Engineer: The target is the bacterial coenzyme PQQ synthesis protein D (PqqD): MNLNQTVIFVETVFAQKVDGEMVLLDMESENYFGLDEVGTAIWQAMQEYGTLQEVFNALLEQYAVEEEVLKKDLSDFVDKLVESGLVEVKEN

The starting binder is a nanobody: QVQLQESGGGLVQPGGSLRLSCAASGFTFSDYLMSWVRQAPGEGREWVSVISKSGDSAYYVDSVKGRFTIARDNVKNTLYLLMDSLKSDDTAVYYCAKIPRLDVDGLKQYWGQGTQVTVSS

Predicted complex (target, then binder):
């Protein structure tokens, strides 16, 4: 993961929030996944902001978390989404 | 080992009702969102409903809103789908599904064997 990257949401992925947790359905593969509260917050921030740097900055202001911890958590989450085919990343 | 066993399907007339059950074992049931998924002959799978861990909140696909009710019993580790006002379009195999947690379960998908619901006059 590179903070200059932008997340591209895969158009065949349907997302629905249930009691504060996001559930993702990939309509093409017919697989589905649940995100916990932290993952849901990151997913929603990625939809609102442009680059991963902007997402990182927004989350850092919103949560009482150390910069290194947030950077690792964001990186791990985005990498899992890309690996699962739920998002793509675009270089600037 | 995750096990999901659906039951309660059958043949009903249009306008009839059925109650589906799913017995779950091999995981901590109350830690997971659960869902019902259906597949009509020759079609892809359709996401019918999802229920929160506590059972207090649910999502329904538009075609079943007001007719179907999802419920769970976290003591008995059982998921339910109450189907009312059944239509021929509801004919399908209904699967109980554990919604995998992306960071714990990865890409694994967990389904039962399914129970057949047939709505025919």
């Amino acid at each position: 993961m590179n903070l200059n990257q932008t997340v591209i949401f895969v158009e065949t992925v349907f997302a629905q929030k249930v009691d504060g947790e996001m559930v993702l359905l990939d309509m093409e593969s017919e697989n589905y996944f649940g995100l916990d509260e932290v993952g849901t917050a990151i997913w929603q921030a990625m939809q609102e902001y442009g680059t991963l740097q902007e997402v990182f900055n927004a989350l850092l202001e919103q949560y009482a978390v150390e910069e290194e911890v947030l950077k690792k958590d964001l990186s791990d989450f985005v990498d899992k989404l890309v690996e699962s085919g739920l998002v793509e990343v675009k270089e600037n | 080992q995750v096990q999901l066993q659906e039951s309660g399907g059958g043949l009903v007339q249009p306008g009839g009702s059925l109650r589906l059950s799913c017995a779950a074992s091999g995981f901590t049931f109350s830690d997971y969102l659960m869902s019902w998924v259906r597949q009509a002959p020759g079609e892809g799978r359709e996401w019918v409903s999802v229920i929160s861990k506590s059972g207090d909140s649910a999502y329904y696909v538009d075609s079943v809103k007001g007719r179907f009710t999802i419920a769970r019993d976290n003591v008995k580790n059982t998921l339910y789908l109450l189907m009312d006002s059944l239509k021929s379009d509801d004919t399908a195999v209904y699967y109980c599904a554990k919604i995998p947690r992306l960071d714990v379960d990865g890409l694994k998908q967990y389904w039962g064997q399914g129970t057949q619901v047939t709505v025919s006059s």

Where do they meet?

Analyst: The site centres on target strands carrying V18, V23 and N31 to L35, and a helix carrying F77, K80, L81 and S84. Numbering runs sequentially along each chain, without an antibody scheme. Every structure and outcome here is a model's prediction, not an experimental result.

Engineer: We compare each mutant with the parent sequence, the best so far. What about R101→K + L107→I in CDR3?

Analyst: The pair is predicted to be neutral, so the parent stays. Either basic residue at 101 only grazes target G34. Isoleucine at 107 loses target S84 but preserves the hydrophobic contact with target F33.

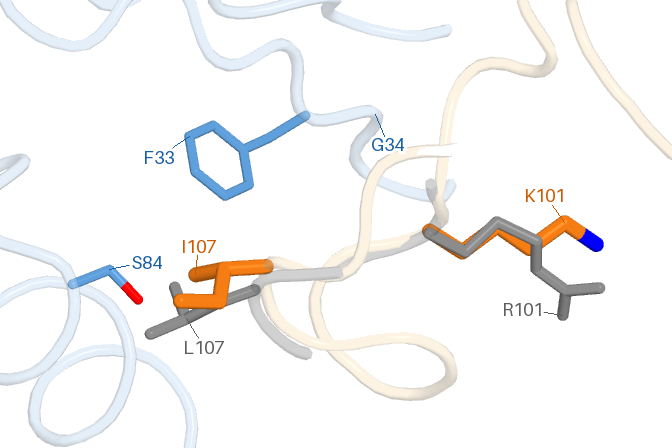
R101→K + L107→I beside target F33, G34 and S84, with old side chains gray, new ones orange and target residues blue. Throughout, dashed lines are the polar contacts of just the one model drawn; the text counts only contacts that most of the models share.

Engineer: And L33→I in CDR1?

Analyst: It scores level with the parent and is set aside. Leucine only brushes target E21 and V23. Isoleucine settles against V23, but binder V50 loses target V18, perhaps an even trade.

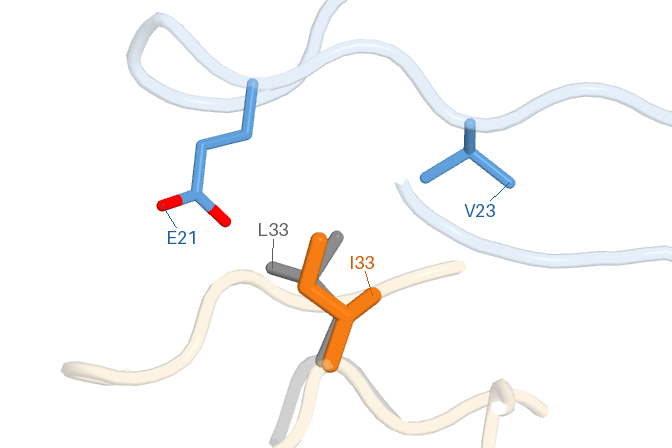
L33→I with target E21 and V23.

Engineer: What does D103→Y do in CDR3?

Analyst: No change in binding is expected, and it isn't kept. Aspartate sits near the like charge of target D36, whereas tyrosine lies against target F77 and K80 and hydrogen-bonds to the helix backbone. These attractive contacts don't explain the flat result.

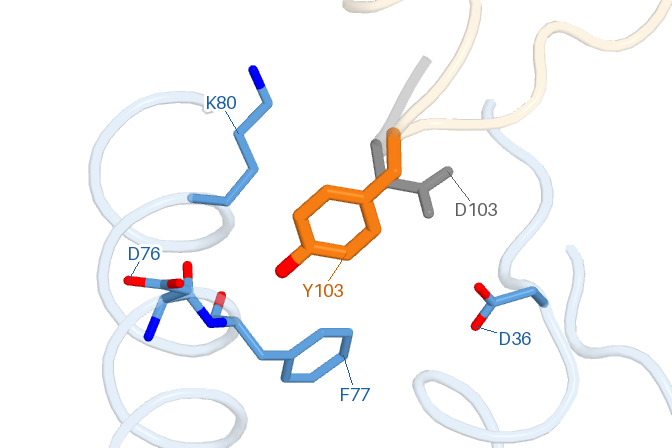
D103→Y with target D36, D76, F77 and K80.

Engineer: How about I99→A + P100→F in the same loop?

Analyst: That is predicted to impair binding severely. In the parent, both residues rest on target Y32 and F33, and P100 makes a backbone hydrogen bond with target G34. The mutant cannot be placed reliably, and neither mutation can be blamed alone.

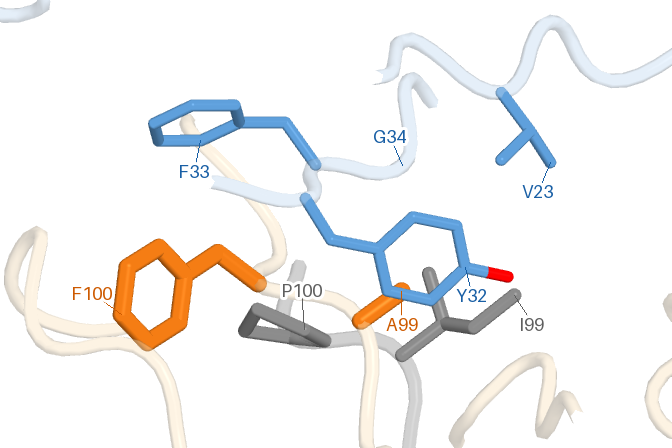
I99→A + P100→F with target V23, Y32, F33 and G34.

Engineer: And P100→M + V104→R?

Analyst: This is predicted to improve binding, and it becomes the parent sequence. M100 lies against target N31 and F33, keeps the G34 bond and adds a backbone bond to target Y32. Unlike proline, methionine has an amide hydrogen to donate, which plausibly suits pairing with a strand. Binder L102 also gains target F77 and L81. R104 makes no lasting contact, though its contribution isn't separated.

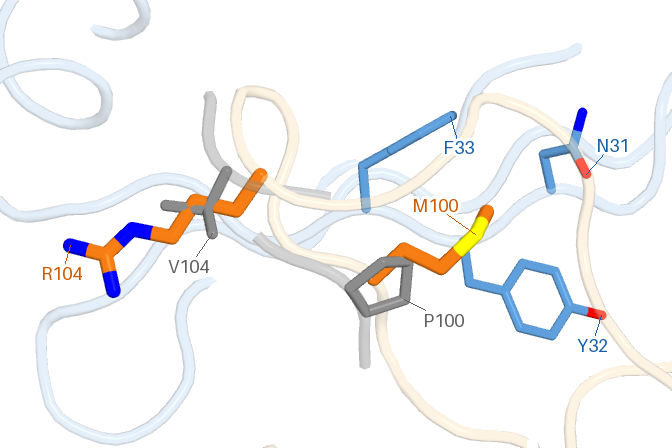
P100→M + V104→R with target N31, Y32 and F33.

Engineer: What about L102→Y in CDR3?

Analyst: It is predicted to be neutral, so leucine stays. Leucine already nestles between strand and helix, among target F33, L35, F77, K80 and L81. Tyrosine keeps those partners, reaches target S84 and L86, and hydrogen-bonds to the helix. The cost of taking its hydroxyl out of water may offset those gains.

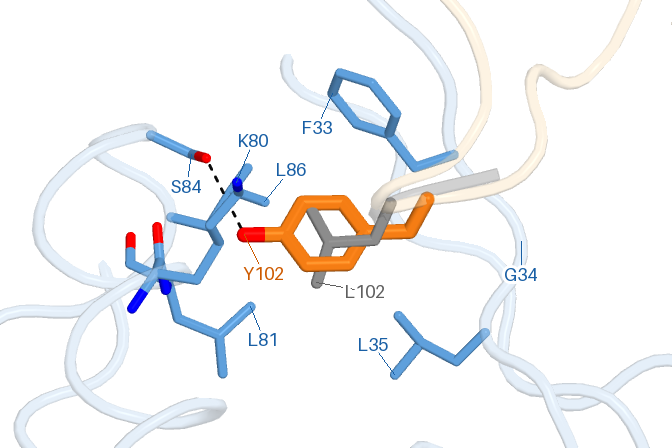
L102→Y with target F33, L35, K80, L81, S84 and L86.

Engineer: And R101→S + K108→N, also in CDR3?

Analyst: The mutant scores alongside the parent and isn't adopted. Both positions stay peripheral, 101 near target G34 and 108 near target N31, so their charges seem dispensable. Binder L102 loses its backbone bond to G34 without evident cost.

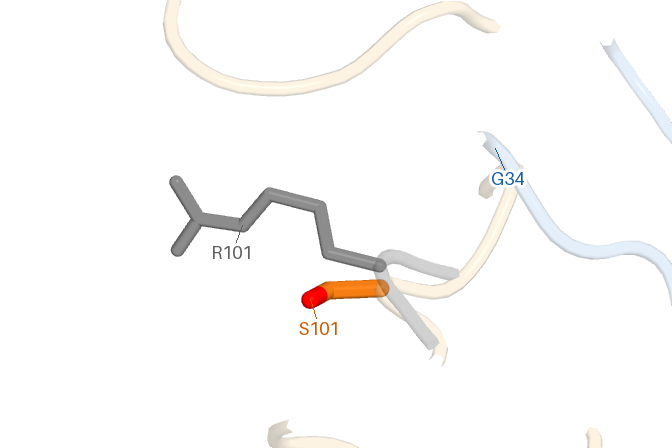
R101→S with target G34.

Engineer: What happens with M100→P + Q109→N?

Analyst: It is expected to be a weaker binder. Proline gives up the backbone bond to target Y32. The shorter amide at CDR3 position 109 still bonds to target N31, but no longer to the Y32 backbone. Either loss could matter.

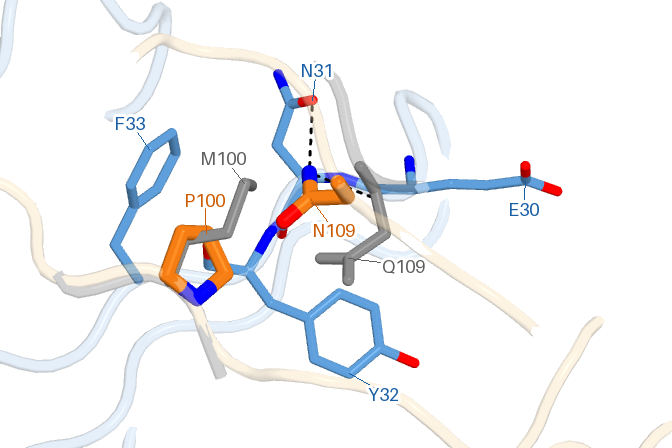
M100→P + Q109→N with target E30, N31, Y32 and F33.

Engineer: And Y59→L in CDR2?

Analyst: The mutation is predicted to be beneficial and is carried forward. Tyrosine leans on target Q16, while leucine touches both Q16 and V18. A branched aliphatic side chain may fit better beside that valine. In the binder, W47 also gains target Y32 as A97 and W111 lose it.

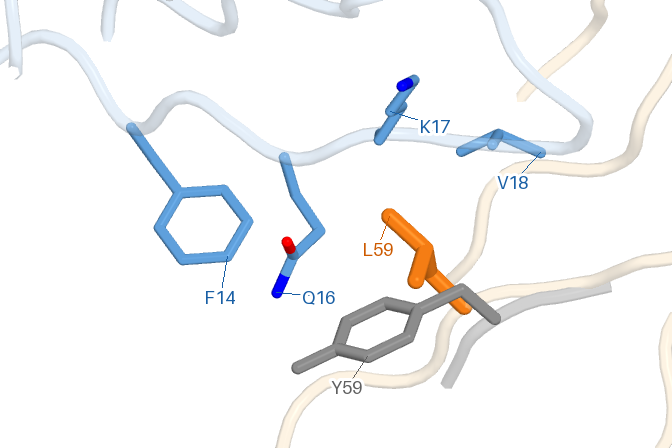
Y59→L with target F14, Q16, K17 and V18.

Engineer: How does S54→K + L102→H fare?

Analyst: Predicted binding is about the same, so the parent stands. In CDR2, serine skims target D19 and lysine finds no steady partner. Histidine at 102 loses target F77 but retains most of leucine's packing and hydrogen-bonds to target S84, which may compensate.

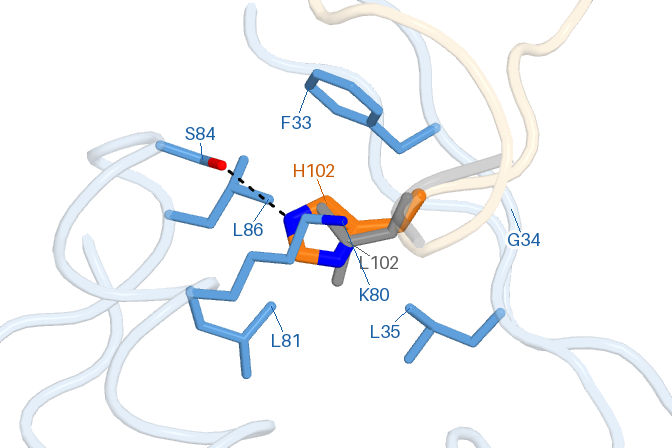
L102→H with target F33, L35, K80, L81 and S84.

Engineer: What about I99→W?

Analyst: It scores far below the parent. Tryptophan keeps isoleucine's contacts with target V23, Y32 and F33 and adds L24. However, binder L33 loses target V18, and binder W47 loses target F14 and Y32. The bulky ring may unsettle the surrounding fit, although the contacts don't fully explain so large a drop.

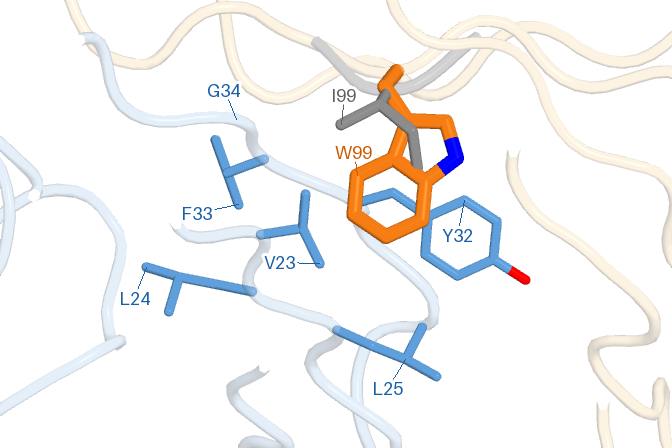
I99→W with target V23, L24, Y32 and F33.

Engineer: And V50→R + S57→M in CDR2?

Analyst: The pair is predicted to be strongly deleterious. In the parent, V50 lightly touches target V18, V23 and L25, and S57 skirts target V18 and D19. No dependable bound arrangement emerges for the mutant. A long, charged arginine facing that hydrophobic patch is a plausible cause, but methionine could contribute.

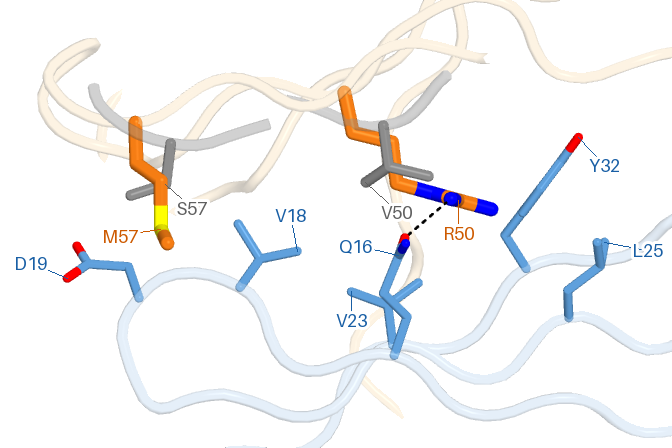
V50→R + S57→M with target V18, D19, V23 and L25.

Engineer: What does M100→P + Q109→N do now that the parent carries L59?

Analyst: Here it is expected to be a much weaker binder. Proline again forfeits the backbone bond to target Y32, and binder L107 loses its bond to target N31. N109 does reach the Y32 backbone this time, so that bond apparently cannot rescue the pair.

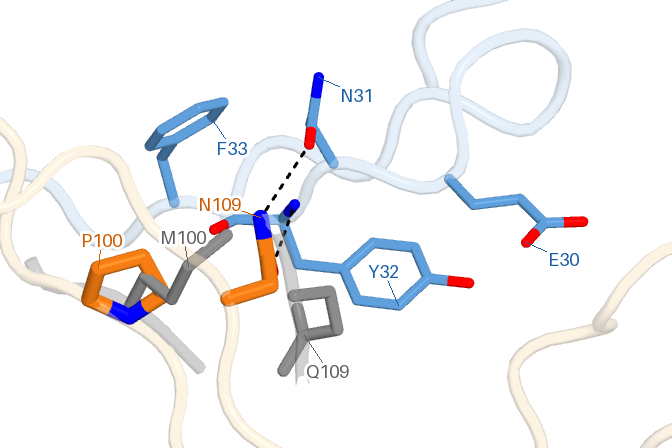
M100→P + Q109→N with target E30, N31, Y32 and F33.

Engineer: And L33→I + L102→N?

Analyst: This is predicted to impair binding. Binder residue 33 trades target V18 for V23. Asparagine at 102 keeps target L35 and the G34 backbone bond, but stops packing against target F33, F77, K80 and L81. Since L33→I is predicted to be neutral in an earlier parent, the likelier cause is a small polar residue underfilling a hydrophobic pocket.

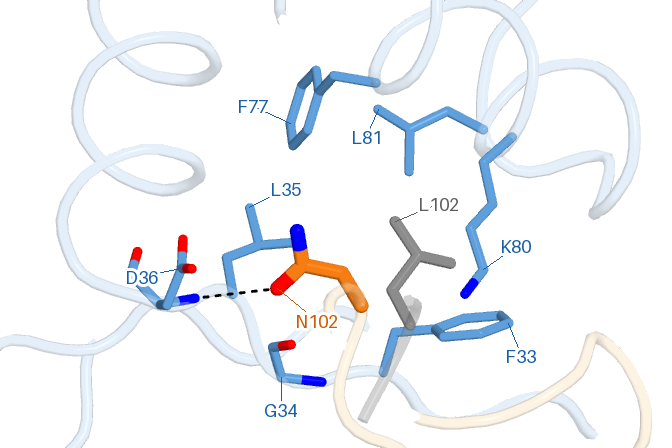
L102→N with target F33, L35, D36, F77, K80 and L81.

Engineer: What about Q109→N alone?

Analyst: It scores below the parent. Asparagine holds target N31 but misses the Y32 backbone, and binder M100 and L107 lose contacts with N31. Glutamine's extra methylene probably helps seat this part of the loop. The drop is larger when M100→P accompanies it in this same parent, which suggests methionine matters too.

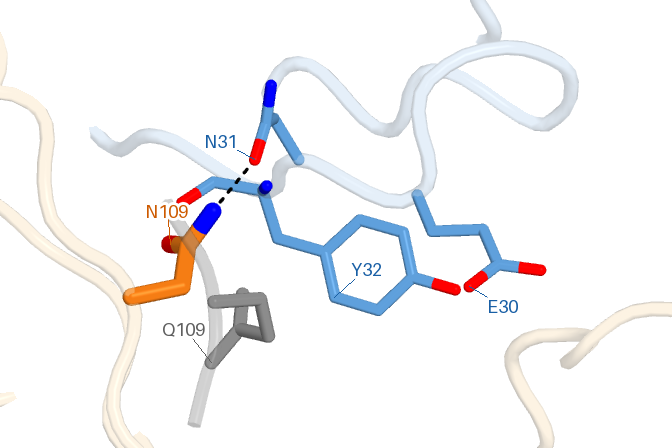
Q109→N with target E30, N31 and Y32.

Engineer: And L33→F + S35→T in CDR1?

Analyst: That scores above the parent sequence and replaces it. Where leucine meets only target V18, phenylalanine spans V18, E21 and V23. Binder residue 35 just grazes target Y32 either way. The broader ring covering both valines is the likelier reason, though no mutant isolates it.

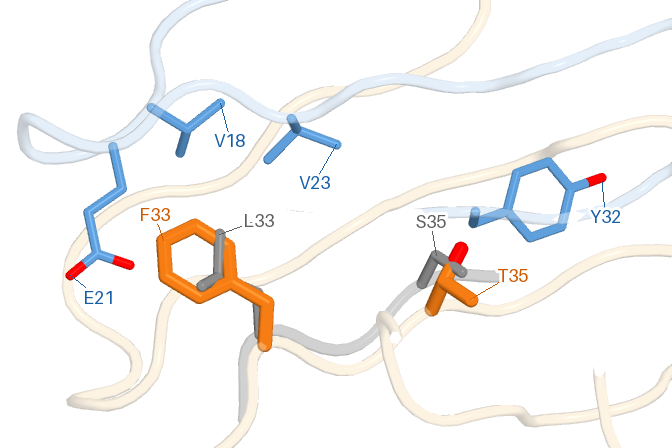
L33→F + S35→T with target V18, E21, V23 and Y32.

Engineer: What about F33→L + M100→P in the binder?

Analyst: The pair is predicted to be deleterious and is dropped. Leucine retains target V23 but loses V18 and E21, while proline loses target N31 and the Y32 backbone bond. A new salt bridge from binder R104 to target D36 seems insufficient to compensate.

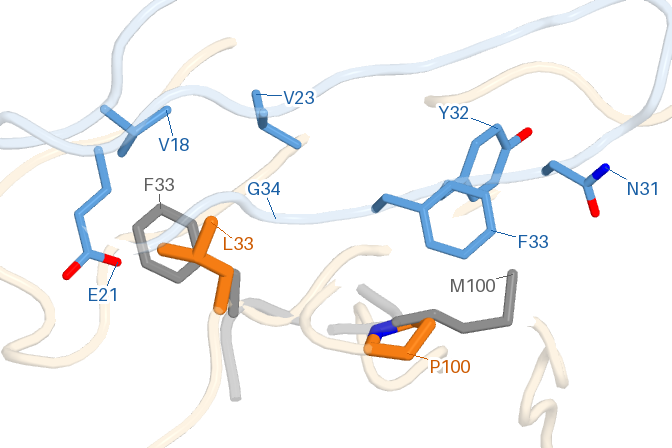
F33→L + M100→P with target V18, E21, V23, N31 and Y32.

Engineer: Which design is best overall?

Analyst: The one carrying L33→F + S35→T + Y59→L + P100→M + V104→R. It is expected to be a much stronger binder than the start, with a confidently modelled interface. Its sequence is: QVQLQESGGGLVQPGGSLRLSCAASGFTFSDYFMTWVRQAPGEGREWVSVISKSGDSALYVDSVKGRFTIARDNVKNTLYLLMDSLKSDDTAVYYCAKIMRLDRDGLKQYWGQGTQVTVSS

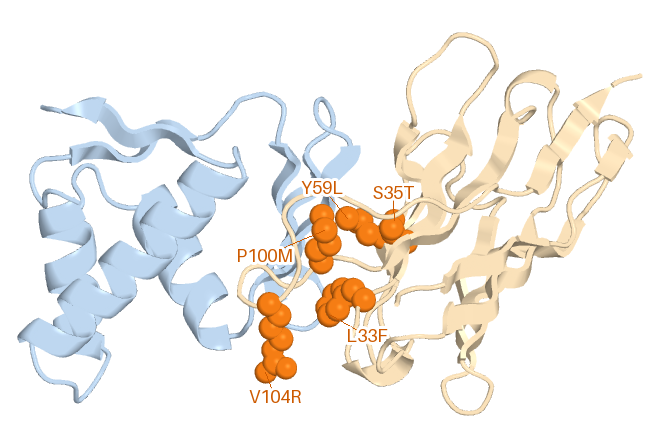
The final complex, with the target pale blue, the binder pale orange and side chains that differ from the start as orange spheres.

Engineer: So what does this target want from a binder?

Analyst: The predictions favor a CDR3 that hydrogen-bonds along the target strand from N31 to G34. That means isoleucine at 99, methionine with its free backbone amide at 100, and glutamine's reach at 109. Position 102 needs enough bulk to pack between strand and helix, and leucine, tyrosine and histidine fare similarly.

Around target V18 and V23, they favor hydrophobic cover from binder L59 and probably F33. The framework adds R45, salt-bridged to target E30, and V37 and W111 against target Y32. The substitutions at binder positions 54, 101, 103, 107 and 108 make little predicted difference.

They argue against tryptophan at 99, proline at 100 and asparagine at 109. From paired mutations, they also caution against arginine at 50, asparagine at 102, and alanine at 99 with phenylalanine at 100.